# Fitting a nanobody to a yippee-like protein

This site on Protein yippee-like, from Lipomyces, poses a mixed chemical problem. Hydrophobic side chains lie beside exposed strand backbone, with arginines and a lysine close by. A binder has to cover the greasy surface while leaving the polar groups with partners or access to water.

The target sequence: MYQSDIAAYRCRCAQFILAITPPISNLPHRDPSICGVPSIVIPRNDGRCVFIINADRDRKPTNLRRKDGNDERWFMYHCPRCNLAVAYDTADKEAAYTYILESALLRMDVD

The starting binder, a 114-residue nanobody: QVQLVESGGGLVQAGGSLRLSCAASGSIADAGQLGWYRQAPGKQRELVAAILDKTTTIYADSVKGRFTLSRDNAKNTVYLQMNSLKPEDTAVYYCNVLLRNVYWGQGTQVTVSS

This is the structural model for those sequences.
Amino acid sequence: MYQSDIAAYRCRCAQFILAITPPISNLPHRDPSICGVPSIVIPRNDGRCVFIINADRDRKPTNLRRKDGNDERWFMYHCPRCNLAVAYDTADKEAAYTYILESALLRMDVD
Amino acid sequence: QVQLVESGGGLVQAGGSLRLSCAASGSIADAGQLGWYRQAPGKQRELVAAILDKTTTIYADSVKGRFTLSRDNAKNTVYLQMNSLKPEDTAVYYCNVLLRNVYWGQGTQVTVSS
Repeated sequence: MYQSDIAAYRCRCAQFILAITPPISNLPHRDPSICGVPSIVIPRNDGRCVFIINADRDRKPTNLRRKDGNDERWFMYHCPRCNLAVAYDTADKEAAYTYILESALLRMDVD
Repeated sequence: QVQLVESGGGLVQAGGSLRLSCAASGSIADAGQLGWYRQAPGKQRELVAAILDKTTTIYADSVKGRFTLSRDNAKNTVYLQMNSLKPEDTAVYYCNVLLRNVYWGQGTQVTVSS
């Protein structure tokens, strides 16, 4: 039986940000008809996905106007070293998903 | 190497306006993120406004409706129009751009007097 390896990702500034199984390349993208920002969907509380995120989560929301015309509030995660935005939640508590801004991250074990 | 230079800060009375500029020494057309953060004395740096993946703009709740982020790719410049300024907007404002690397400017002071 072969166990899944943990994939690790770093910020563009080299700071470790995310360890996860399965790798984010195996996770779905957020529906682009709802949100135009490419985002990887990490389901929380889904027994199939285990992750640790090393980032500072904002207590105050930021606002995004969705493509459907409704407002959405994002609780941003920032790199603890350089403050680059790396992820967001759309709920303050008990978020069903955490969304990864994949353009901010590089996979550590491929280089 | 990309250098970022902020300008447009200064002292203004509450209710006034300022326009910040961040001039980049290279192209920002392909930036994955670009925008403005601010840091008041004794506080953590906080996001003010950003453009993500070239097209989508987000704003901190505290500035929505008062601040407008824009860019001019031909001039490699990012702008922050700040209207209805309040004393709590007093901070050093930093621009940032995500290209191959993360770049930050040196900051420009904004002081809003009551």

Numbering is sequential along each chain and follows no antibody scheme. Each round mutates the parent sequence, meaning the best binder so far. All structures and outcomes here are computed predictions, and none has been checked at the bench.

## The CDR2 strand and the CDR3 loop

Round 1 makes Thr55Glu and Ile58Leu in CDR2. Thr55 has no stable partner, while Ile58 rests on the target's Asn63, Leu64, Trp74 and Met76. The pair ranks higher and becomes the parent sequence. Leu58 keeps the hydrophobic contacts, and Glu55 grazes target Gly36 and Lys67. Leucine's shape may suit the patch better, though either mutation could be responsible.

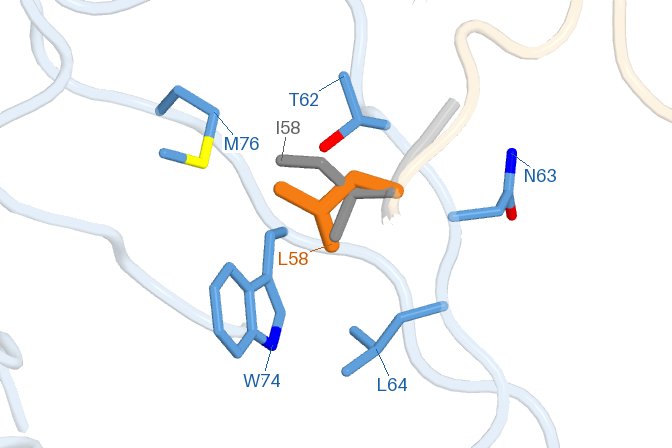
Ile58Leu beside target Leu64, Trp74 and Met76, with the old side chain gray, the new one orange and target residues blue. The close-ups each come from a single predicted structure, whose polar contacts are dashed; the text follows the consensus of the predictions, so the two can differ.

Round 2 tries Asn101Asp in CDR3, where the asparagine brushes target Arg12. The ranking is about level, so the parent sequence stays. Aspartate makes the same faint contact, perhaps too peripheral for its charge to matter.

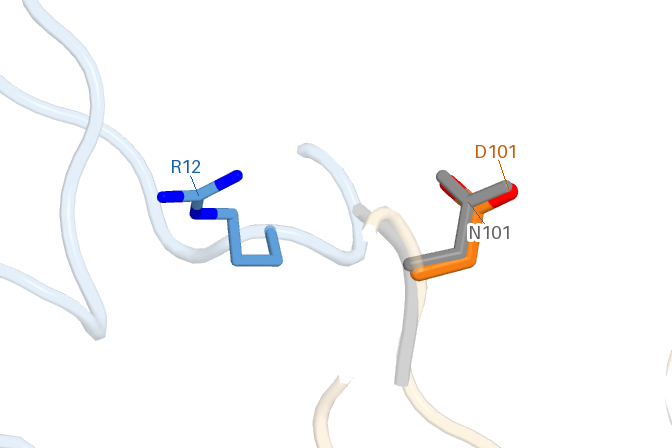
Asn101Asp near target Arg12.

Round 3 combines Thr56Asp, Leu58Pro, Leu98Gln and Arg100Pro. Thr56 sits against target Val37 and Leu64, and Leu58 on the hydrophobic patch. In CDR3, Leu98 meets target Arg12, Leu84 and Ala104, while Arg100 skims that arginine. The variant underperforms in silico and is dropped. Asp56 hydrogen-bonds to the target backbone at Gly36 and Val37, but Pro58 loses target Trp74 and Met76. Uncovering those side chains is a plausible cost.

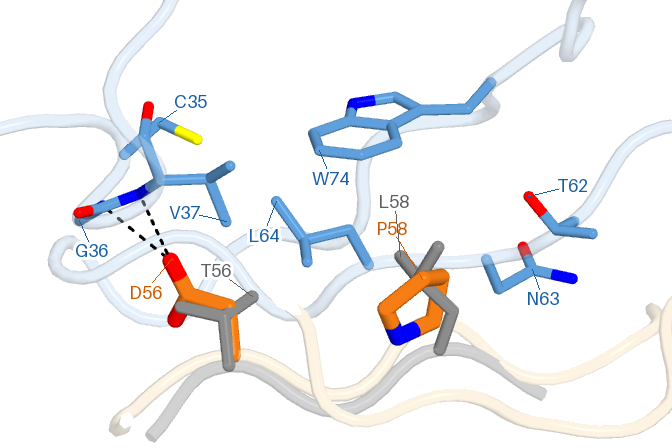
Thr56Asp and Leu58Pro with target Gly36, Val37, Leu64 and Trp74.

Round 4 brings Gly32His in CDR1 together with Thr56Ser, Thr57Ile and Asn101Asp. Gly32 has no lasting contact, and Thr56 leans on target Val37 and Leu64. Thr57 lightly touches target Asn63 and Leu64, as Asn101 does target Arg12. This set is expected to enhance affinity, and all of it carries forward.

His32 now meets target Ser103, Ser56 makes only light contacts, and Asp101 has no steady partner. Ile57 forms a backbone hydrogen bond with the backbone of target Arg65. Isoleucine favors extended strands and may support that pairing, but its contribution is not isolated.

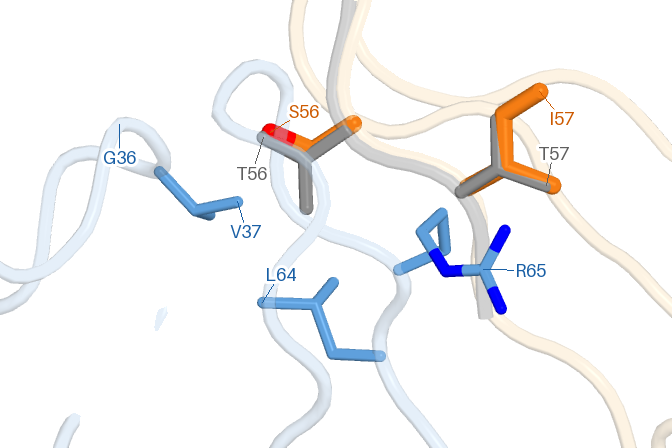
Thr56Ser and Thr57Ile with target Gly36, Val37, Leu64 and Arg65.

## Across the CDRs

Round 5 introduces His32Leu, Glu55Trp, Tyr59Gln and Asn96Lys. His32 contacts target Ser103, Glu55 now forms a salt bridge with target Lys67, Tyr59 pairs backbones with target Asn63, and Asn96 grazes target Leu84. The result ranks lower and is set aside. Gln59 keeps the backbone bond and Lys96 settles against that leucine, but Leu32 and Trp55 hardly engage. Losing the salt bridge and the histidine contact may outweigh the gain.

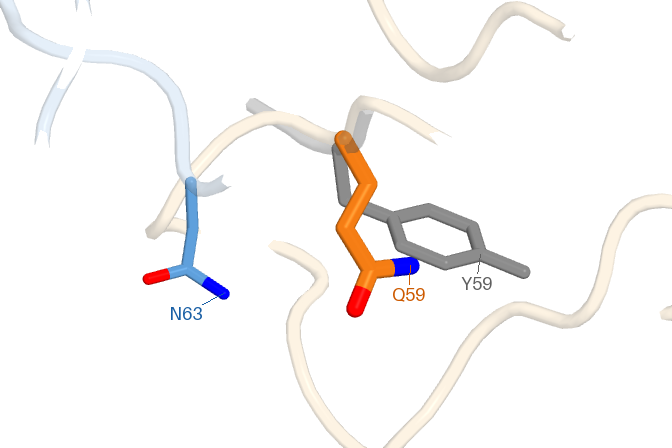
Tyr59Gln beside target Asn63.

Round 6 changes CDR3 with Arg100Ser and Val102Leu. The backbone of Arg100 hydrogen-bonds to target Arg12, and Val102 lies against target Arg12 and Cys13. This variant is predicted to bind more weakly and is not kept. Ser100 preserves the bond, whereas Leu102 shifts to target Leu84, and binder Asp61 loses its salt bridge to target Arg73. The longer leucine may seat the loop differently.

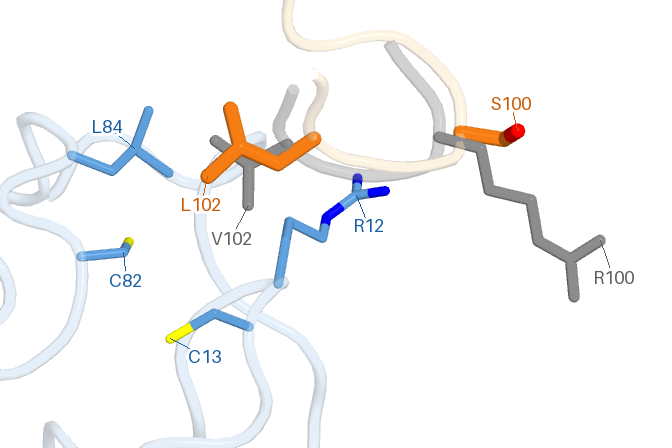
Val102Leu and Arg100Ser with target Arg12, Cys13, Cys82 and Leu84.

Round 7 tests Gln33Phe, Leu52Ile, Glu55Thr and Leu58Ile. Gln33 hydrogen-bonds to the target backbone at Ala85, Leu52 covers target Val37 and Trp74, Glu55 pairs with target Lys67, and Leu58 touches target Thr62, Asn63, Leu64 and Met76. The variant ranks far lower and is discarded. It has no reliable modelled placement, so new contacts cannot explain the drop, although phenylalanine's side chain could not make glutamine's hydrogen bond.

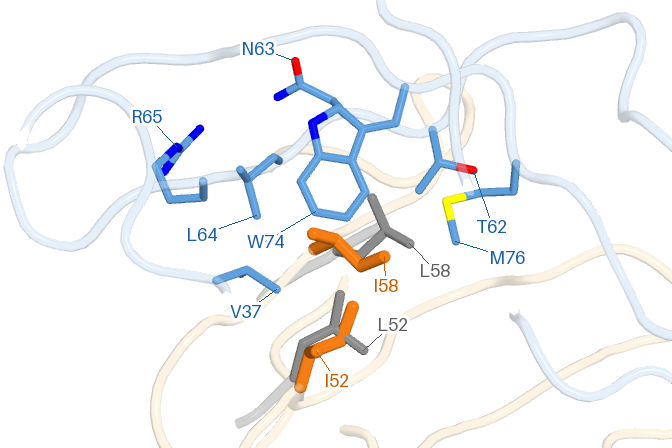
Leu58Ile and Leu52Ile with target Val37, Leu64, Trp74 and Met76.

Round 8 makes Ala29Ser at a CDR1 position without a stable target contact. Predicted affinity is essentially unchanged, and alanine stays. Serine finds no partner either, which probably explains the indifference.

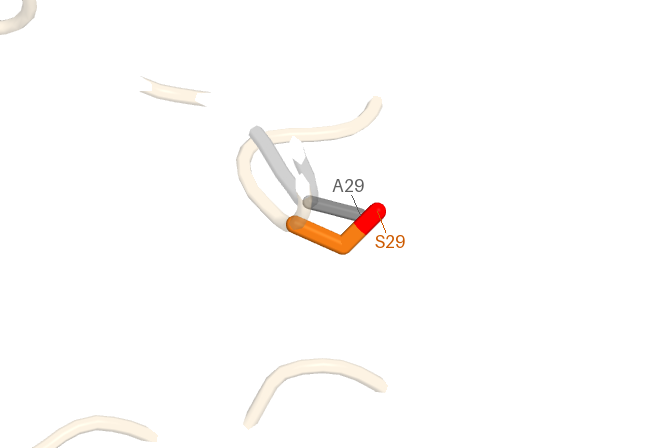
Ala29Ser, with no target residue close enough to draw.

## CDR2 along the target's strand

Round 9 combines His32Val, Ser56Pro, Ile57Glu and Leu58Ile. His32 meets target Ser103, Ser56 sits loosely near target Val37 and Leu64, Ile57 pairs with target Arg65, and Leu58 covers the patch around target Met76. The set is expected to reduce affinity sharply and is rejected. The complex is too uncertain for its contacts to be read. Proline might distort the backbone leading into the paired strand.

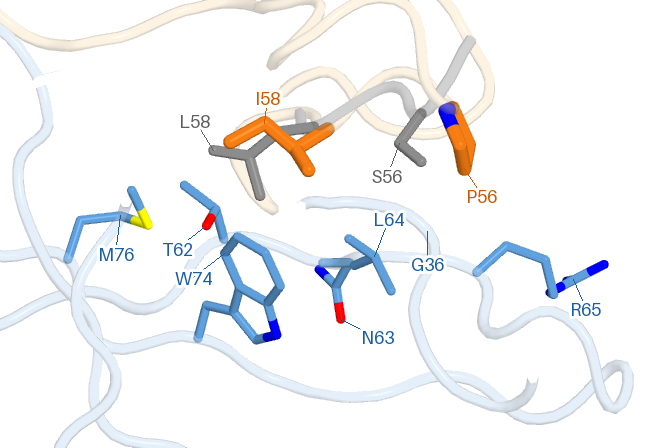
Leu58Ile and Ser56Pro with target Gly36, Leu64, Arg65 and Met76.

Round 10 applies Ile57Trp, Leu58Asn, Asn96Asp and Leu99Arg. Ile57 and Leu58 hold the target strand as before, Asn96 brushes target Leu84, and Leu99 has no regular partner. This design underperforms badly in silico, leaving the parent sequence in place. Again no trustworthy arrangement emerges. A polar asparagine facing the hydrophobic patch is one possible cause.

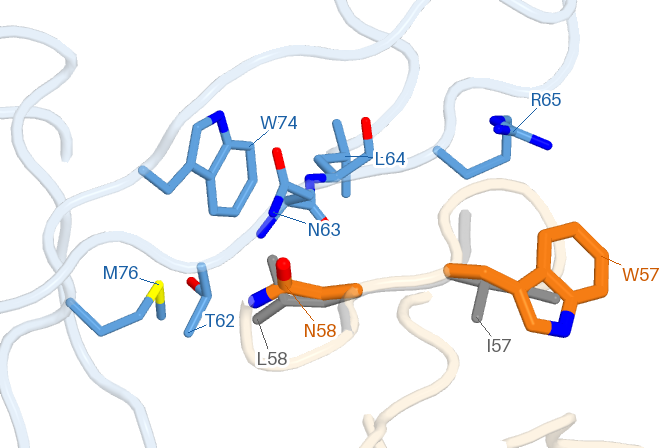
Leu58Asn and Ile57Trp laid onto the earlier design's pose, with target Leu64, Arg65, Trp74 and Met76.

Round 11 tries Tyr59Arg alone, at the residue that pairs with target Asn63. It ranks about the same and is not adopted. The backbone bond survives, as it needs no particular side chain. Arg59 sits near the like charge of target Arg65, while binder Trp104 gains contacts with target Cys82 and Asn83, so costs and gains may cancel.

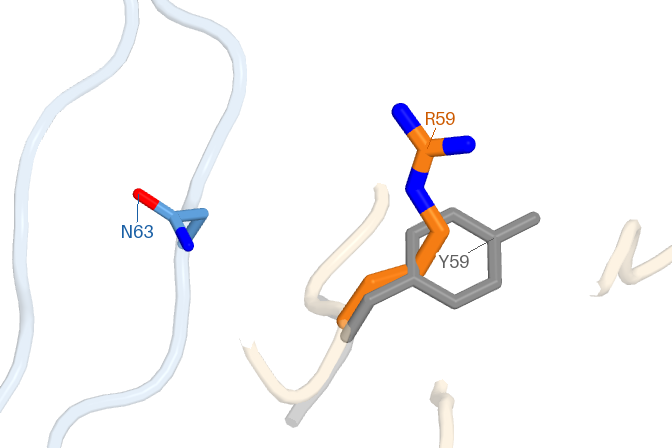
Tyr59Arg beside target Asn63.

## The CDR2 turn and its flanks

Round 12 pairs Glu55Gly with Ser56Leu. Glu55 bridges to target Lys67, and Ser56 skims target Gly36, Val37, Leu64 and Arg65. The variant is predicted to bind much more weakly and is dropped. Leu56 presses against target Cys35 through Val37 and Leu64, but the salt bridge disappears, as does the backbone bond from binder Ile57 to target Arg65. The added bulk may pry the strands apart.

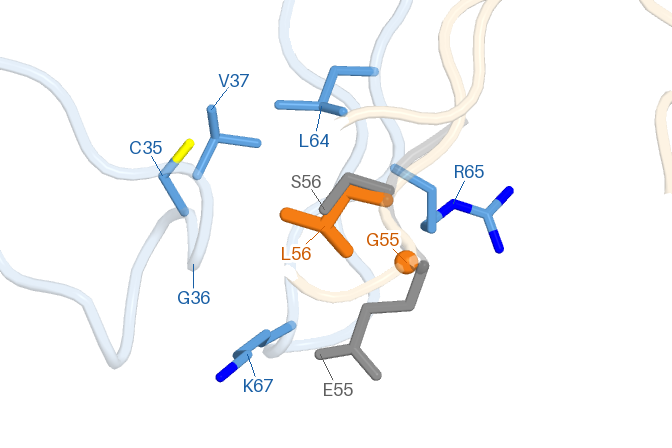
Ser56Leu and Glu55Gly with target Val37, Leu64, Arg65 and Lys67.

Round 13 makes Lys54Gly, replacing a lysine with no persistent target contact. It outperforms the parent sequence in silico and takes its place. Gly54 only brushes target Gly36 and Pro38, but binder Asp53 gains a hydrogen bond to target Ser103, and binder Ser56 settles on target Leu64. Glycine may relax the turn, and removing a positive charge may also help near this basic surface.

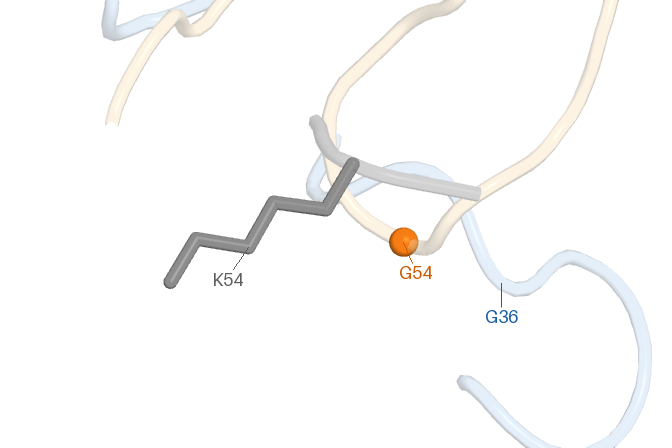
Lys54Gly near target Gly36, with the old binder laid onto the new pose.

Round 14 tests Asp53Ser, Gly54Ser, Leu58Ile and Asn96Trp. Asp53 engages target Pro38 and Ser103, and Leu58 the hydrophobic patch. Gly54 and Asn96 make only glancing contacts. The combination ranks far lower and goes no further. Ser53 trades aspartate's partners for a bond to the target backbone at Gly36, and binder Ser56 slips off target Leu64. Ile58 still covers the patch and Trp96 adds little, so a rearranged turn may be the problem.

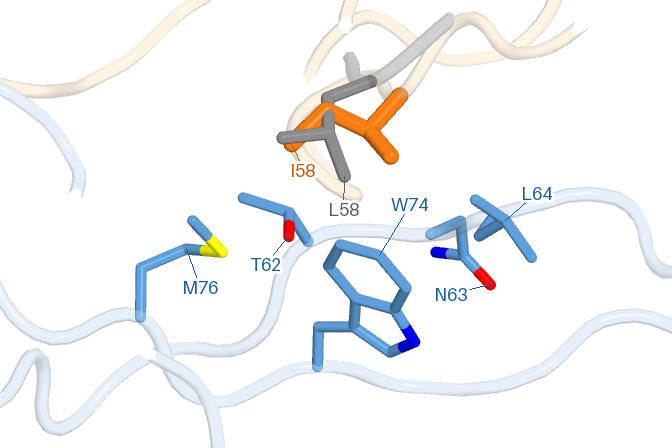
Leu58Ile with target Asn63, Leu64, Trp74 and Met76.

Round 15 combines Leu52Val, Asp53Val, Ser56Glu and Tyr59Ser. Leu52 contacts target Val37 and Trp74, Asp53 target Pro38 and Ser103, Ser56 target Leu64, and Tyr59 the target backbone at Asn63. The set is expected to reduce affinity greatly and is left behind. Glu56 hydrogen-bonds to the target backbone at Gly36 and Val37, but Val52 no longer reaches the tryptophan and Val53 cannot bond to the serine. The new contacts apparently fail to repay those losses.

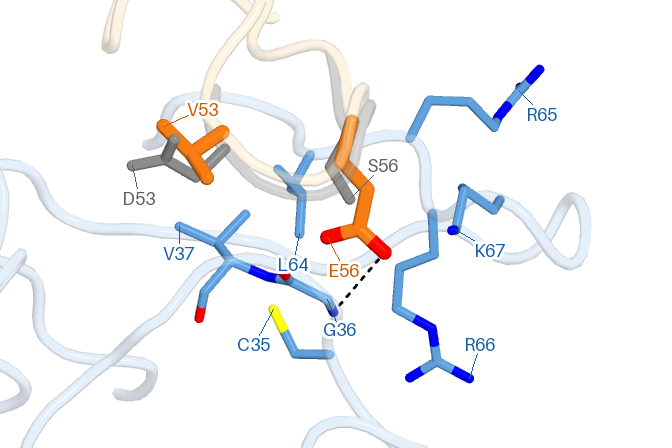
Ser56Glu and Asp53Val with target Gly36, Val37, Leu64 and Arg66.

## Around the target's arginines

Round 16 makes Tyr59Glu, where tyrosine pairs backbones with target Asn63. The variant is predicted to bind more tightly and becomes the parent sequence. The pairing persists, and binder Tyr37, Leu58 and Val102 gain contacts with target Ala85, Thr62 and Arg12 respectively, although binder Asp53 and Asp61 lose hydrogen bonds. Glutamate may complement nearby target Arg65. However, no salt bridge appears and arginine was tolerated here, so charge is at most a partial explanation.

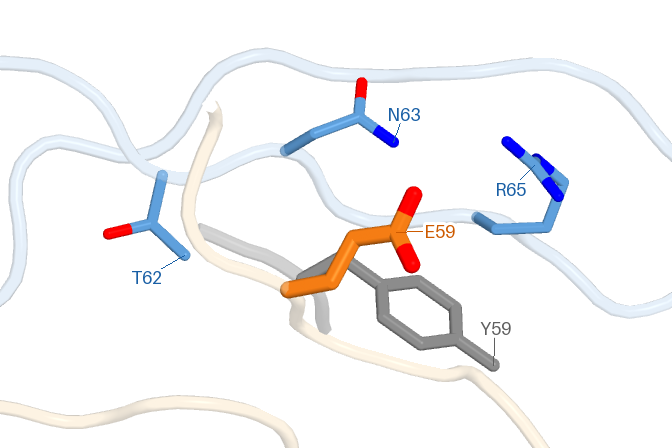
Tyr59Glu with target Thr62, Asn63 and Arg65.

Round 17 reverses a CDR3 charge with Arg100Glu, at a residue now only grazing target Arg12. The ranking hardly moves, and Arg100 stays. Glu100 hydrogen-bonds to that target arginine through its own backbone, suggesting that side-chain charge matters little here.

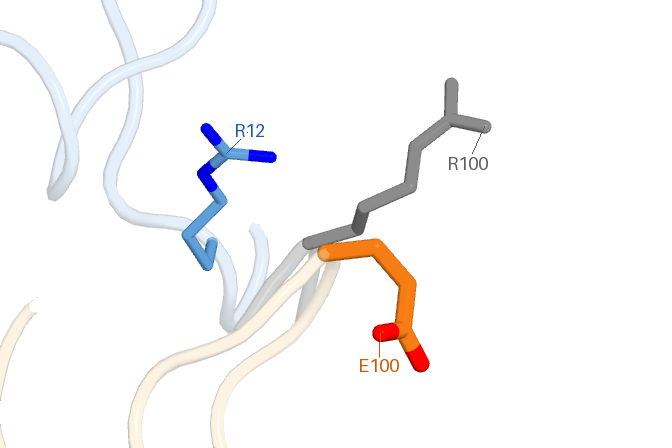
Arg100Glu near target Arg12.

Round 18 tries Ser56Val, where serine rests on target Leu64. Valine ranks lower, so serine is retained. Val56 reaches target Val37, Leu64 and Arg66, but binder Lys64 loses its salt bridge to target Asp71. The branched side chain may buy local contact by shifting the wider interface.

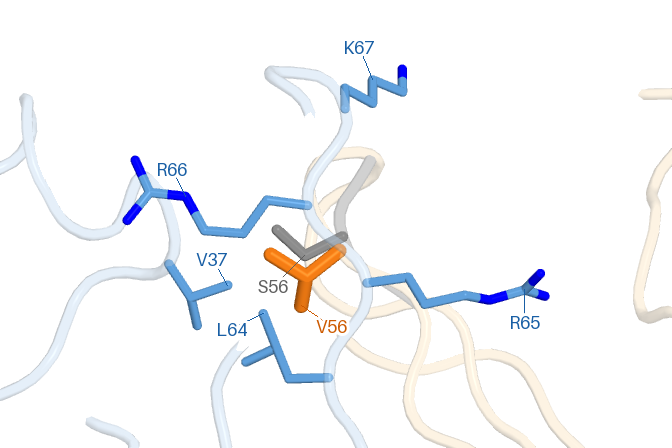
Ser56Val with target Val37, Leu64 and Arg66.

## The whole interface

The best design comes from round 16 and ranks far higher than the start, with a confidently predicted interface. It carries Gly32His, Lys54Gly, Thr55Glu, Thr56Ser, Thr57Ile, Ile58Leu, Tyr59Glu and Asn101Asp.

Its sequence: QVQLVESGGGLVQAGGSLRLSCAASGSIADAHQLGWYRQAPGKQRELVAAILDGESILEADSVKGRFTLSRDNAKNTVYLQMNSLKPEDTAVYYCNVLLRDVYWGQGTQVTVSS

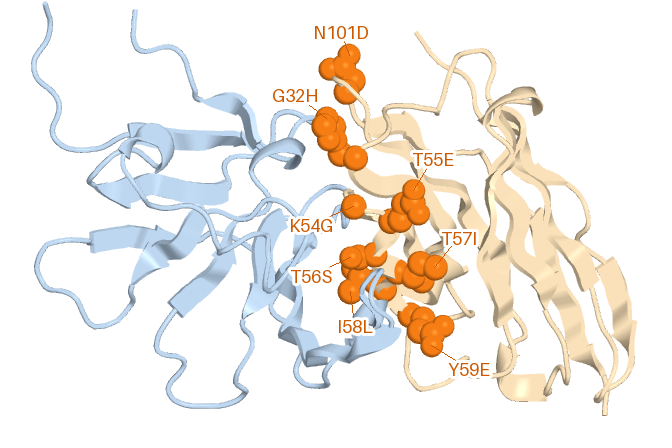
The final complex, with the target pale blue, the binder pale orange and side chains that differ from the start as orange spheres.

The predictions favor a CDR2 whose backbone at positions 57 and 59 pairs with target Arg65 and Asn63, while leucines at 52 and 58 cover the patch around target Trp74. They prefer glycine at binder position 54, a small serine at 56 and glutamate at 59, each supported by a single-mutation comparison.

Around this core, binder Gln33 and Tyr37 offer hydrogen bonds to the target backbone, and binder His32 meets target Ser103. Binder Asp61 and Lys64 supply opposite charges for target Arg73 and Asp71, while hydrophobic Leu98 and Val102 in CDR3 cover target Arg12 and Leu84. The single mutations tried at binder positions 29, 100 and 101 make little difference.

The predictions argue against bulk at 56 and, less certainly because those mutations came in groups, against proline in CDR2 or replacing its leucines. Extra local contact appears to be a poor trade when it costs backbone pairing or a salt bridge elsewhere.